Antibody mutations against an L,D-transpeptidase

The target is an L,D-transpeptidase from an unclassified Okeania, possibly a single domain of it: MKHNIWTIGFLTGLILSLSNIDKAVTVRSESVDNLAQSQDIARSAKLTASQLKWLVSIDKKKIELGEKSKKSIDEFKVIVPTFIPPGFNVDDLEIIDNNSELSYRIVYRNSNNSCFYLIKTTNLKPRQPPDYGVKVWEVVEVDSPILGKVYLDYYQSGVISSQSCIRLRTSENIEFESPVWAQKCKVISMQEAVKIIESLQYLNP

The starting antibody Fv, with heavy chain (HC) and light chain (LC) each numbered sequentially: VH: EVQLVESGGGLVQPGGSLRLSCAASGFKGNSRPSHWVRQAPGKGLEWVASINLGTGETYYADSVKGRFTISADTSKNTAYLQMNSLRAEDTAVYYCARESFRYKNSMAYWGQGTLVTVSS VL: DIQMTQSPSSLSASVGDRVTITCRASQSISPFLAWYQQKPGKAPKLLIYSGTNLASGVPSRFSGSRSGTDFTLTISSLQPEDFATYYCQQFGEDPETFGQGTKVEIK

This is the structural model for those sequences.
């Protein structure tokens, strides 16, 4: 066992070496496990080192919640998908970080110009289901480890060429959609969307 | 908070050139579309040009095609409008505007404008 | 090109009045219409995005609605600070175009 070989080698030195080895192994083990888990999640989300650094800079920031008389302090927890469909990479990351709002958007795209995005924000008002002028063709229930039971709508947008779209039905502070309309890209499949939502994880659990 | 600050307006003779700048602050990232919108004295708003900061794609109103060029320096978070072959009808307050991922398909942020006067 | 026809071009109203401004698109542009308020000497301010959604910080007396190619901005009870010019803008098609504006004046 590698740990035993290392410890045995150093244990033949001094009592201080034994104590230092034990402390180093403990600190190294905790540090490595925490760092490795976050790096595994970041790798699964296809984040570059720079993108991870940006998201870490807003993760676990303290935020005030509630009304004036019952304010509480909570933490902003970054979530990312850990299933990314084959061929997709992060196309864009944007952050708003100021005294009144904390938000990010991650856009994913593949070489066939299909795309989707995930937003988390402190300010997103609950979105009503599609109403007027929108045909919802399919609704799929999805279990998310982060969001619980949620719904994906497959619907047809009446804007520009009647494009097919997928969206996460109402969540207070999370938005997921495909395609990203302003980028003139194509919708992903419902199967892909379901896997993405099922794969949501905290960046730093 | 997000802030947009235009600069570079002034008085110029017909046929002259001017370069407008729009410096943005209060966010990180490089995909936010940037727009120029002008308003002639006593008139309404007129879209002039747009650039998608993520893809580099540019779009122009017919009235300015071939004369105006929109560009950006994402490292400085600044968009530019190069205006050549200026005409009297280009006289206006020029606003820069930015979309937000929070307010789909709208110009969520506006600068206070910079005046361009084209006159002999 | 999509034409946005705004009506009326101006109106006079008193504090407390209900005000309705209409913007008609020459073609279907589904939900991608925005409304802006502009006061003299100031930049436009976003009121409504995607036809019906109120931007953050905008008073609830403002509302947007749609019927076909007709979009409506309503101010349920006009306040002194609401005397301004209002513009619609379509985002669904290139080029992005504004309505001509509606000036709301004190009666």
């Amino acid at each position: 066992m590698k740990h035993n070989i290392w410890t045995i080698g150093f244990l033949t030195g001094l009592i201080l070496s034994l104590s230092n080895i034990d402390k180093a192994v403990t600190v190294r083990s905790e540090s490595v496990d925490n760092l490795a888990q976050s790096q595994d999640i970041a790798r699964s989300a296809k984040l570059t080192a720079s993108q991870l650094k940006w998201l870490v800079s807003i993760d676990k920031k303290k935020i005030e919640l509630g009304e004036k008389s019952k304010k509480s302090i909570d933490e902003f927890k970054v979530i990312v998908p850990t299933f990314i469909p084959p061929g997709f990479n992060v196309d864009d990351l944007e952050i708003i970080d100021n005294n009144s709002e904390l938000s990010y958007r991650i856009v994913y795209r593949n070489s066939n110009n299909s795309c989707f995005y995930l937003i988390k924000t402190t300010n997103l008002k609950p979105r009503q289901p599609p109403d007027y002028g929108v045909k919802v063709w399919e609704v799929v229930e999805v279990d998310s480890p982060i969001l619980g039971k949620v719904y994906l709508d497959y619907y047809q947008s009446g804007v520009i060429s009647s494009q097919s779209c997928i969206r996460l039905r109402t969540s207070e502070n999370i938005e997921f959609e495909s395609p990203v309309w302003a980028q003139k890209c194509k919708v992903i499949s419902m199967q892909e969307a379901v896997k993405i939502i099922e794969s949501l994880q905290y960046l730093n659990p | 908070e997000v802030q947009l600050v235009e600069s570079g307006g002034g008085l110029v003779q017909p046929g002259g050139s001017l370069r407008l700048s729009c410096a943005a602050s209060g966010f990180k990232g490089n995909s936010r579309p940037s727009h120029w919108v002008r308003q002639a004295p006593g008139k309404g708003l007129e879209w002039v040009a747009s650039i998608n900061l993520g893809t580099g794609e540019t779009y122009y109103a017919d009235s300015v095609k071939g004369r105006f060029t929109i560009s950006a320096d994402t490292s400085k978070n600044t968009a530019y409008l190069q205006m050549n072959s200026l005409r009297a009808e280009d006289t206006a307050v020029y606003y820069c505007a930015r979309e937000s991922f929070r307010y789909k398909n709208s110009m969520a942020y506006w600068g206070q404008g910079t005046l361009v006067t084209v006159s002999s | 090109d999509i034409q946005m026809t705004q009506s009326p071009s101006s109106l006079s109203a008193s504090v407390g009045d209900r005000v309705t401004i209409t913007c008609r698109a020459s073609q279907s542009i589904s939900p991608f219409l925005a409304w802006y308020q502009q006061k003299p000497g100031k930049a436009p301010k976003l009121l409504i995005y995607s036809g019906t959604n109120l931007a953050s910080g905008v008073p609830s007396r403002f509302s947007g609605s749609r019927s076909g190619t007709d979009f409506t901005l309503t101010i349920s009870s006009l306040q002194p600070e609401d005397f301004a010019t209002y513009y619609c803008q379509q985002f669904g098609e290139d080029p992005e175009t504004f309505g001509q504006g509606t000036k709301v004046e004190i009666k």

All structures and binding effects described here come from computation, and none is an experimental measurement.

1. What does LC G92Y do in CDR-L3, where the glycine has no lasting contact with the target? Prediction: The variant is disfavored by the calculation, and the starting design remains the running best. No reliable binding pose emerges, so contacts cannot explain the loss.

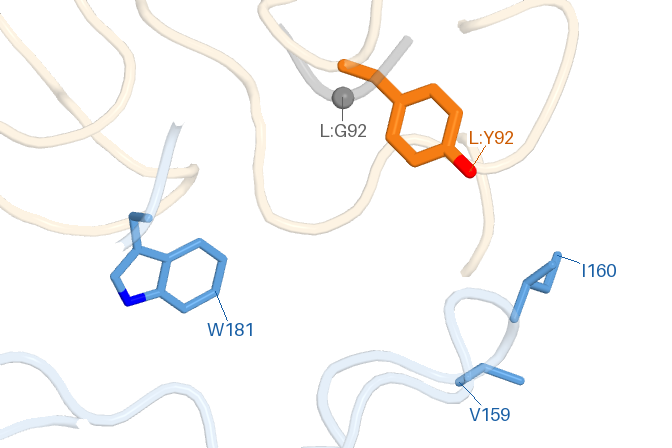
LC G92Y near target V159, I160 and W181, with the old side chain gray, the new one orange and target residues blue. Throughout, dashed lines are the polar contacts of just the one model drawn; the text goes by what most predictions agree on, which may be fewer bonds.

2. HC K28, in CDR-H1, lies against target W54 and shares a backbone hydrogen bond with target I95. How does HC K28L fare? Prediction: Predicted affinity decreases sharply, and the pose becomes uncertain. Leucine keeps a nonpolar surface but lacks lysine's reach and charge, either of which may matter here.

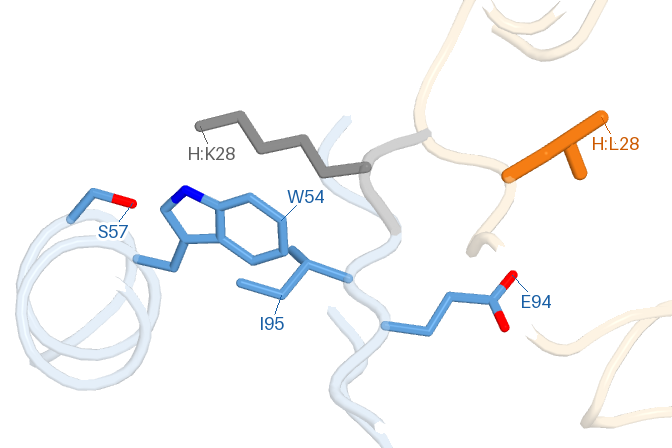
HC K28L with target W54, S57, E94 and I95.

3. What follows from LC I29V, shortening a CDR-L1 residue that only grazes target V159? Prediction: The predicted effect is neutral, and the mutation is not kept. Valine brushes target V159 and I160, while a shift in pose separates HC R102 from target N123 and HC N105 from target W181. Those contacts appear dispensable.

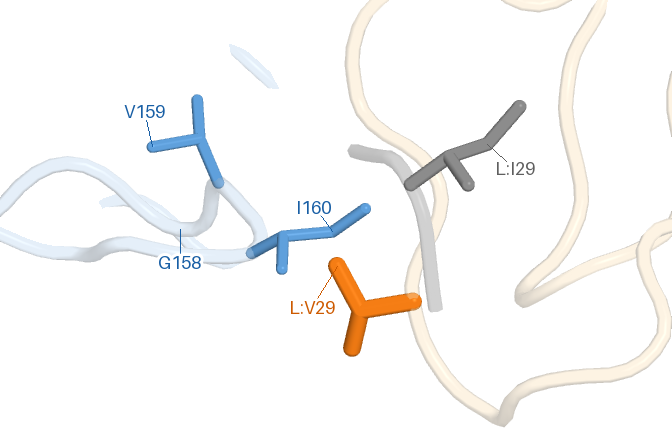
LC I29V with target G158, V159 and I160.

4. HC G26, in CDR-H1, lightly touches target I96 and D97, while LC G92 has no regular partner. What if HC G26V and LC G92S come together? Prediction: The pair brings a large predicted loss, with no dependable pose. Replacing glycines may restrict the loops, but neither mutation can be singled out.

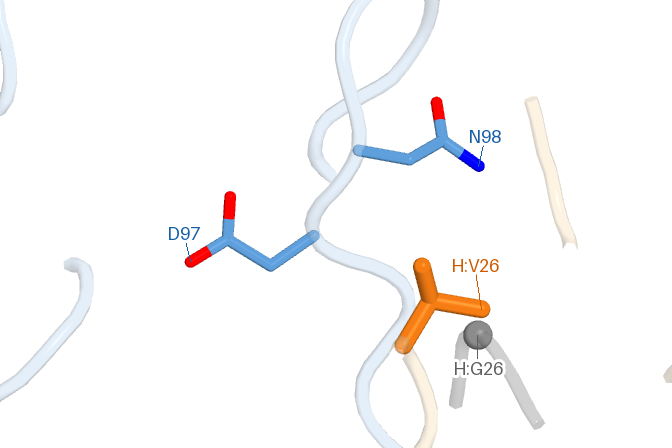
HC G26V beside target D97 and N98.

5. What about HC K28R, at the lysine that meets target W54 and the I95 backbone? Prediction: The variant is about level by the score and is set aside. Arginine preserves both contacts, adding a hydrogen bond to target S57 and a salt bridge to target D97. Given the leucine result, a long, positive side chain seems to suit this site.

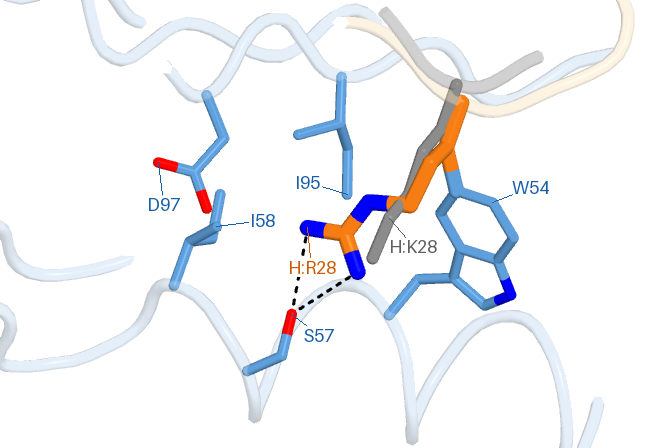
HC K28R with target W54, S57, I95 and D97.

6. HC N52, in CDR-H2, makes only glancing contact with target A182. What is the effect of HC N52R? Prediction: Predicted affinity increases, making this the running best. Arginine hydrogen-bonds to the target A182 backbone and rests against target K184 despite their like charges. The pose moves: HC K28 gains a salt bridge to target D97, and HC S31 gives up its hydrogen bonds. The benefit may come from arginine's reach, the repositioning or both.

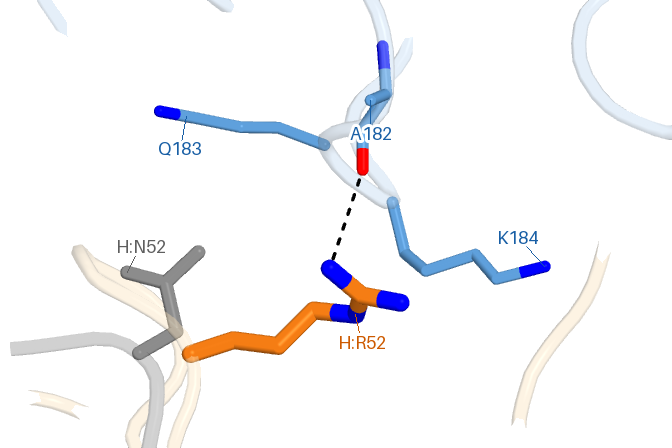
HC N52R with target A182, Q183 and K184.

7. HC R102, in CDR-H3, leans on target I96 and forms a salt bridge with target E101; LC S56, in CDR-L2, has no stable contact. What happens with HC R102H plus LC S56D? Prediction: The calculation strongly disfavors the pair and finds no trustworthy pose. Shorter, mostly neutral histidine would probably weaken the salt bridge, although the two mutations are not tested apart.

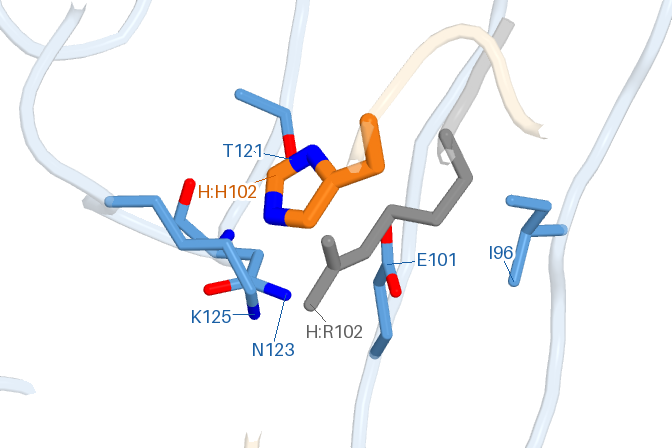
HC R102H with target I96, E101, T121 and N123.

8. What comes of HC G29S, at a CDR-H1 glycine that skims target W54 and L93? Prediction: The variant is inferior by the score. Serine settles against target E94 and HC S31 bonds to target D92, but HC K28 loses its packing with target I95 and its bridge to target D97. A side chain here probably displaces the loop.

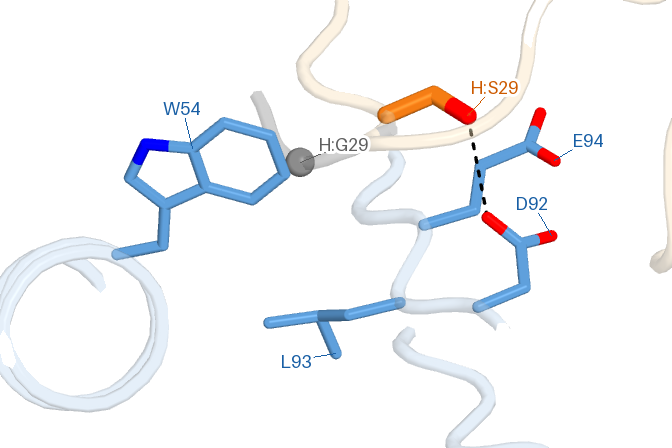
HC G29S with target W54, D92, L93 and E94.

9. HC R32, in CDR-H1, pairs with target E94 in the starting design but has no steady partner in the running best. How does HC R32G fare? Prediction: It gives a predicted gain and is carried forward. Glycine makes no lasting contact either, but HC R52 moves from target K184 to target R109, and HC G54 forms a backbone hydrogen bond with target D91. Removing an idle, bulky side chain may let CDR-H2 approach that strand.

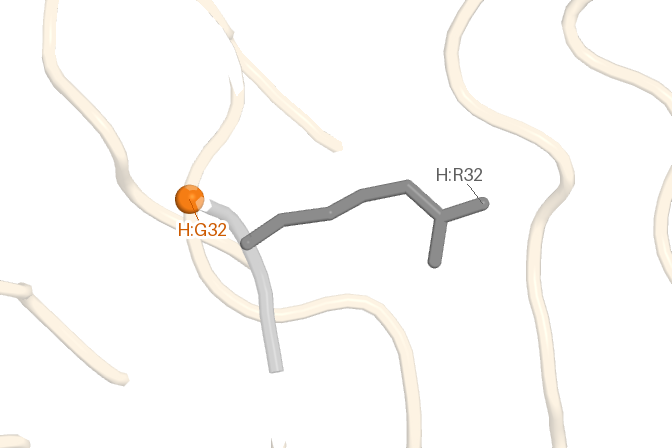
HC R32G, with no target residue close enough to be drawn.

10. HC N30, in CDR-H1, hydrogen-bonds to S50 and W54 on a target helix. What does HC N30D change? Prediction: Predicted affinity is essentially unchanged, so asparagine stays. Aspartate keeps both bonds and fits against target S50 and Q51. Its similar shape and oxygen acceptors apparently suffice in this setting.

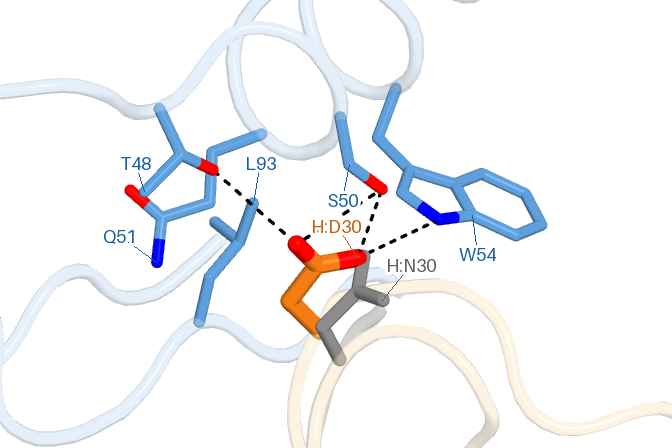
HC N30D with target S50, Q51 and W54.

11. HC F101, in CDR-H3, nestles among target E94, I96, S103, Y104, R105 and I119, and its backbone bonds to target E94. What results from HC F101Y? Prediction: The predicted effect is strongly negative. Tyrosine retains most of the packing and hydrogen-bonds to target S103, but HC R98 loses its salt bridge to target D92. The pocket may be unable to take a hydroxyl without disturbing neighboring contacts.

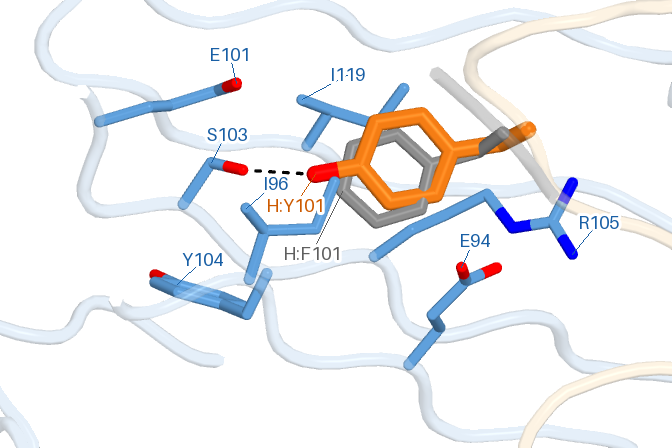
HC F101Y among target E94, I96, S103, Y104, R105 and I119.

12. LC P31, in CDR-L1, now has no persistent contact, and LC G92 just reaches target W181 and K184. What do LC P31I and LC G92Y do together? Prediction: The pair is favored by the calculation and becomes the running best. Isoleucine packs against target V159, and tyrosine against target Q183. LC S30 also bonds to the target V159 backbone, and LC F32 meets target I160. Better coverage of this hydrophobic loop plausibly helps. LC G92Y alone is disfavored in variant 1, but the background differs, so credit stays with the pair.

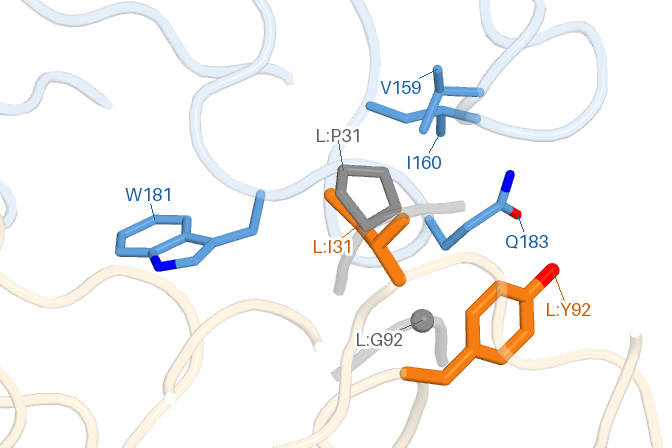
LC P31I and LC G92Y with target V159, I160, W181 and Q183.

13. HC N30 bonds to target S50 and W54 and lies against target Q51, whereas HC A108, in CDR-H3, has no sustained contact. How does HC N30D combined with HC A108G perform? Prediction: The variant is far inferior by the score. Aspartate bonds instead to target Q51 and the L93 backbone, and CDR-H2 loses its hold on target D91 and R109. Since HC N30D is neutral in variant 10, glycine may be loosening the base of CDR-H3, though it is never tested alone.

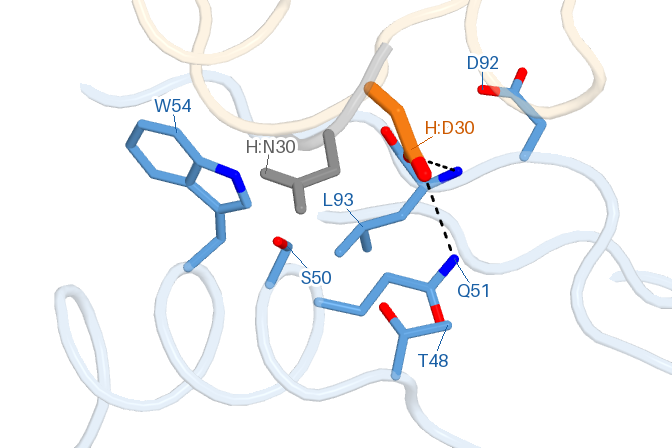
HC N30D with target S50, Q51, W54 and L93.

14. What happens on making LC F32Y, where the CDR-L1 ring rests on target I160? Prediction: Predicted affinity decreases. Tyrosine still touches target I160, but LC Y92 parts from target Q183. The hydroxyl may suit this nonpolar site poorly or nudge the neighboring loop.

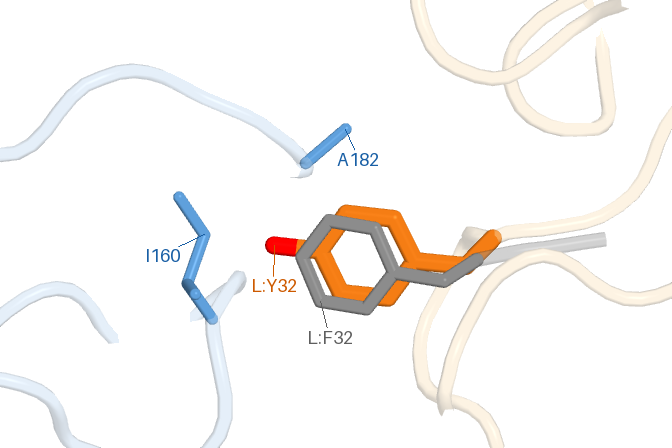
LC F32Y with target I160 and A182.

15. HC G29 still only brushes target W54 and L93. What does HC G29S do in the present running best? Prediction: The result is a large predicted loss. Serine bonds to target D92 and presses on target E94, but the pose shifts, separating HC K28 from target D97 and HC N30 from target S50. As in variant 8, serine seems to pull the loop off better contacts.

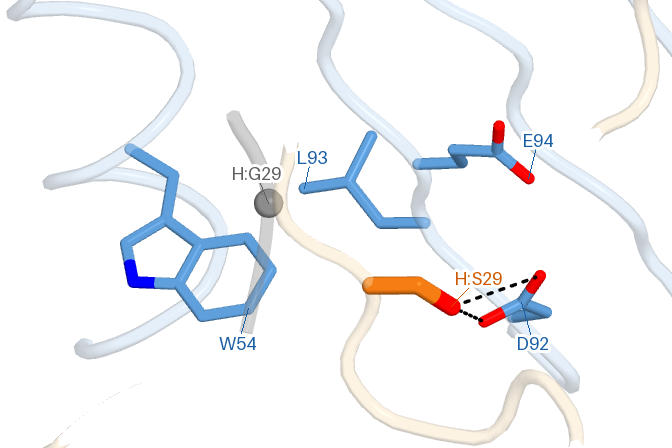
HC G29S beside target W54, D92, L93 and E94.

16. What if HC G29S, at the glycine near target W54 and L93, is joined by LC F32Y, at the ring against target I160? Prediction: The combination is heavily disfavored by the calculation. The pose changes, serine again engages target D92 and E94, and tyrosine scarcely reaches target I160. New backbone bonds from HC G26 to target D97 and N98 apparently cannot replace the lost HC K28 salt bridge and HC N30 bond to target S50.

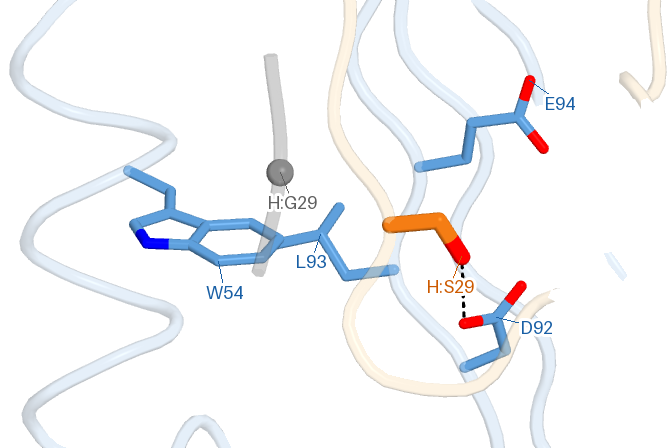
HC G29S from the paired mutations, with target W54, D92, L93 and E94.

17. HC M107, in CDR-H3, has no consistent target contact, and LC F32 sits on target I160. What is the effect of HC M107L with LC F32Y? Prediction: The predicted effect is negative. Leucine also stays off the target, tyrosine moves to target A182, and LC S30 and LC I31 both release target V159. LC F32Y alone is similarly disfavored, so it could account for the loss.

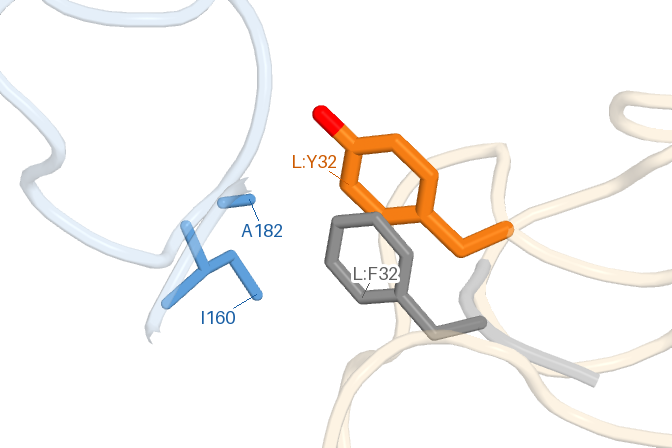
LC F32Y beside target I160 and A182.

The overall best is variant 12, which carries HC R32G, HC N52R, LC P31I and LC G92Y. It is far superior to the starting design by the score, and its interface is modelled with confidence: VH: EVQLVESGGGLVQPGGSLRLSCAASGFKGNSGPSHWVRQAPGKGLEWVASIRLGTGETYYADSVKGRFTISADTSKNTAYLQMNSLRAEDTAVYYCARESFRYKNSMAYWGQGTLVTVSS VL: DIQMTQSPSSLSASVGDRVTITCRASQSISIFLAWYQQKPGKAPKLLIYSGTNLASGVPSRFSGSRSGTDFTLTISSLQPEDFATYYCQQFYEDPETFGQGTKVEIK

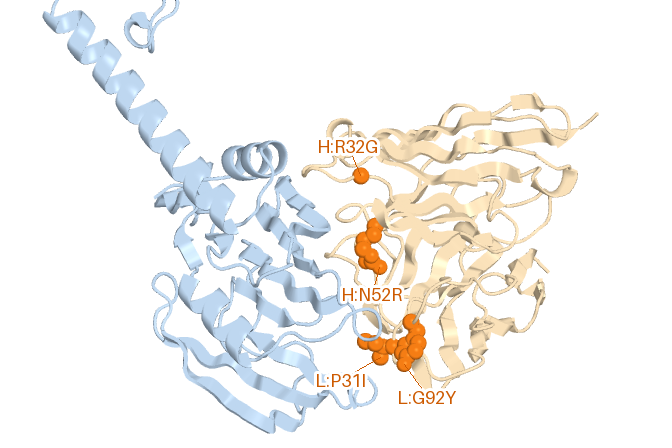
The final complex, with the target pale blue, the binder pale orange and side chains that differ from the start as orange spheres.

What does this target want from a binder? The predictions favor an interface built on the target strand from D91 to D97. HC F101 supplies a plain aromatic ring for the pocket around target I96, Y104 and I119, while HC R98 pairs with target D92 and E94, and HC R102 with target E101. CDR-H1 does best with a long, positive side chain at HC 28 for target W54 and D97, glycine at HC 29 and HC 32, and a small hydrogen-bonding residue at HC 30 for the target helix. Arginine is favored at HC 52, ending up against target D91 and R109.

On the light chain, the favored design covers target V159 and I160 with hydrophobic LC I31 and LC F32, lays LC Y92 on target Q183, and meets target K184 with acidic LC D94 and LC E96. The predictions argue against leucine at HC 28, serine at HC 29, and tyrosine at HC 101 or LC 32. A new hydrogen bond is no assurance of a predicted gain, especially when established contacts are lost along the way.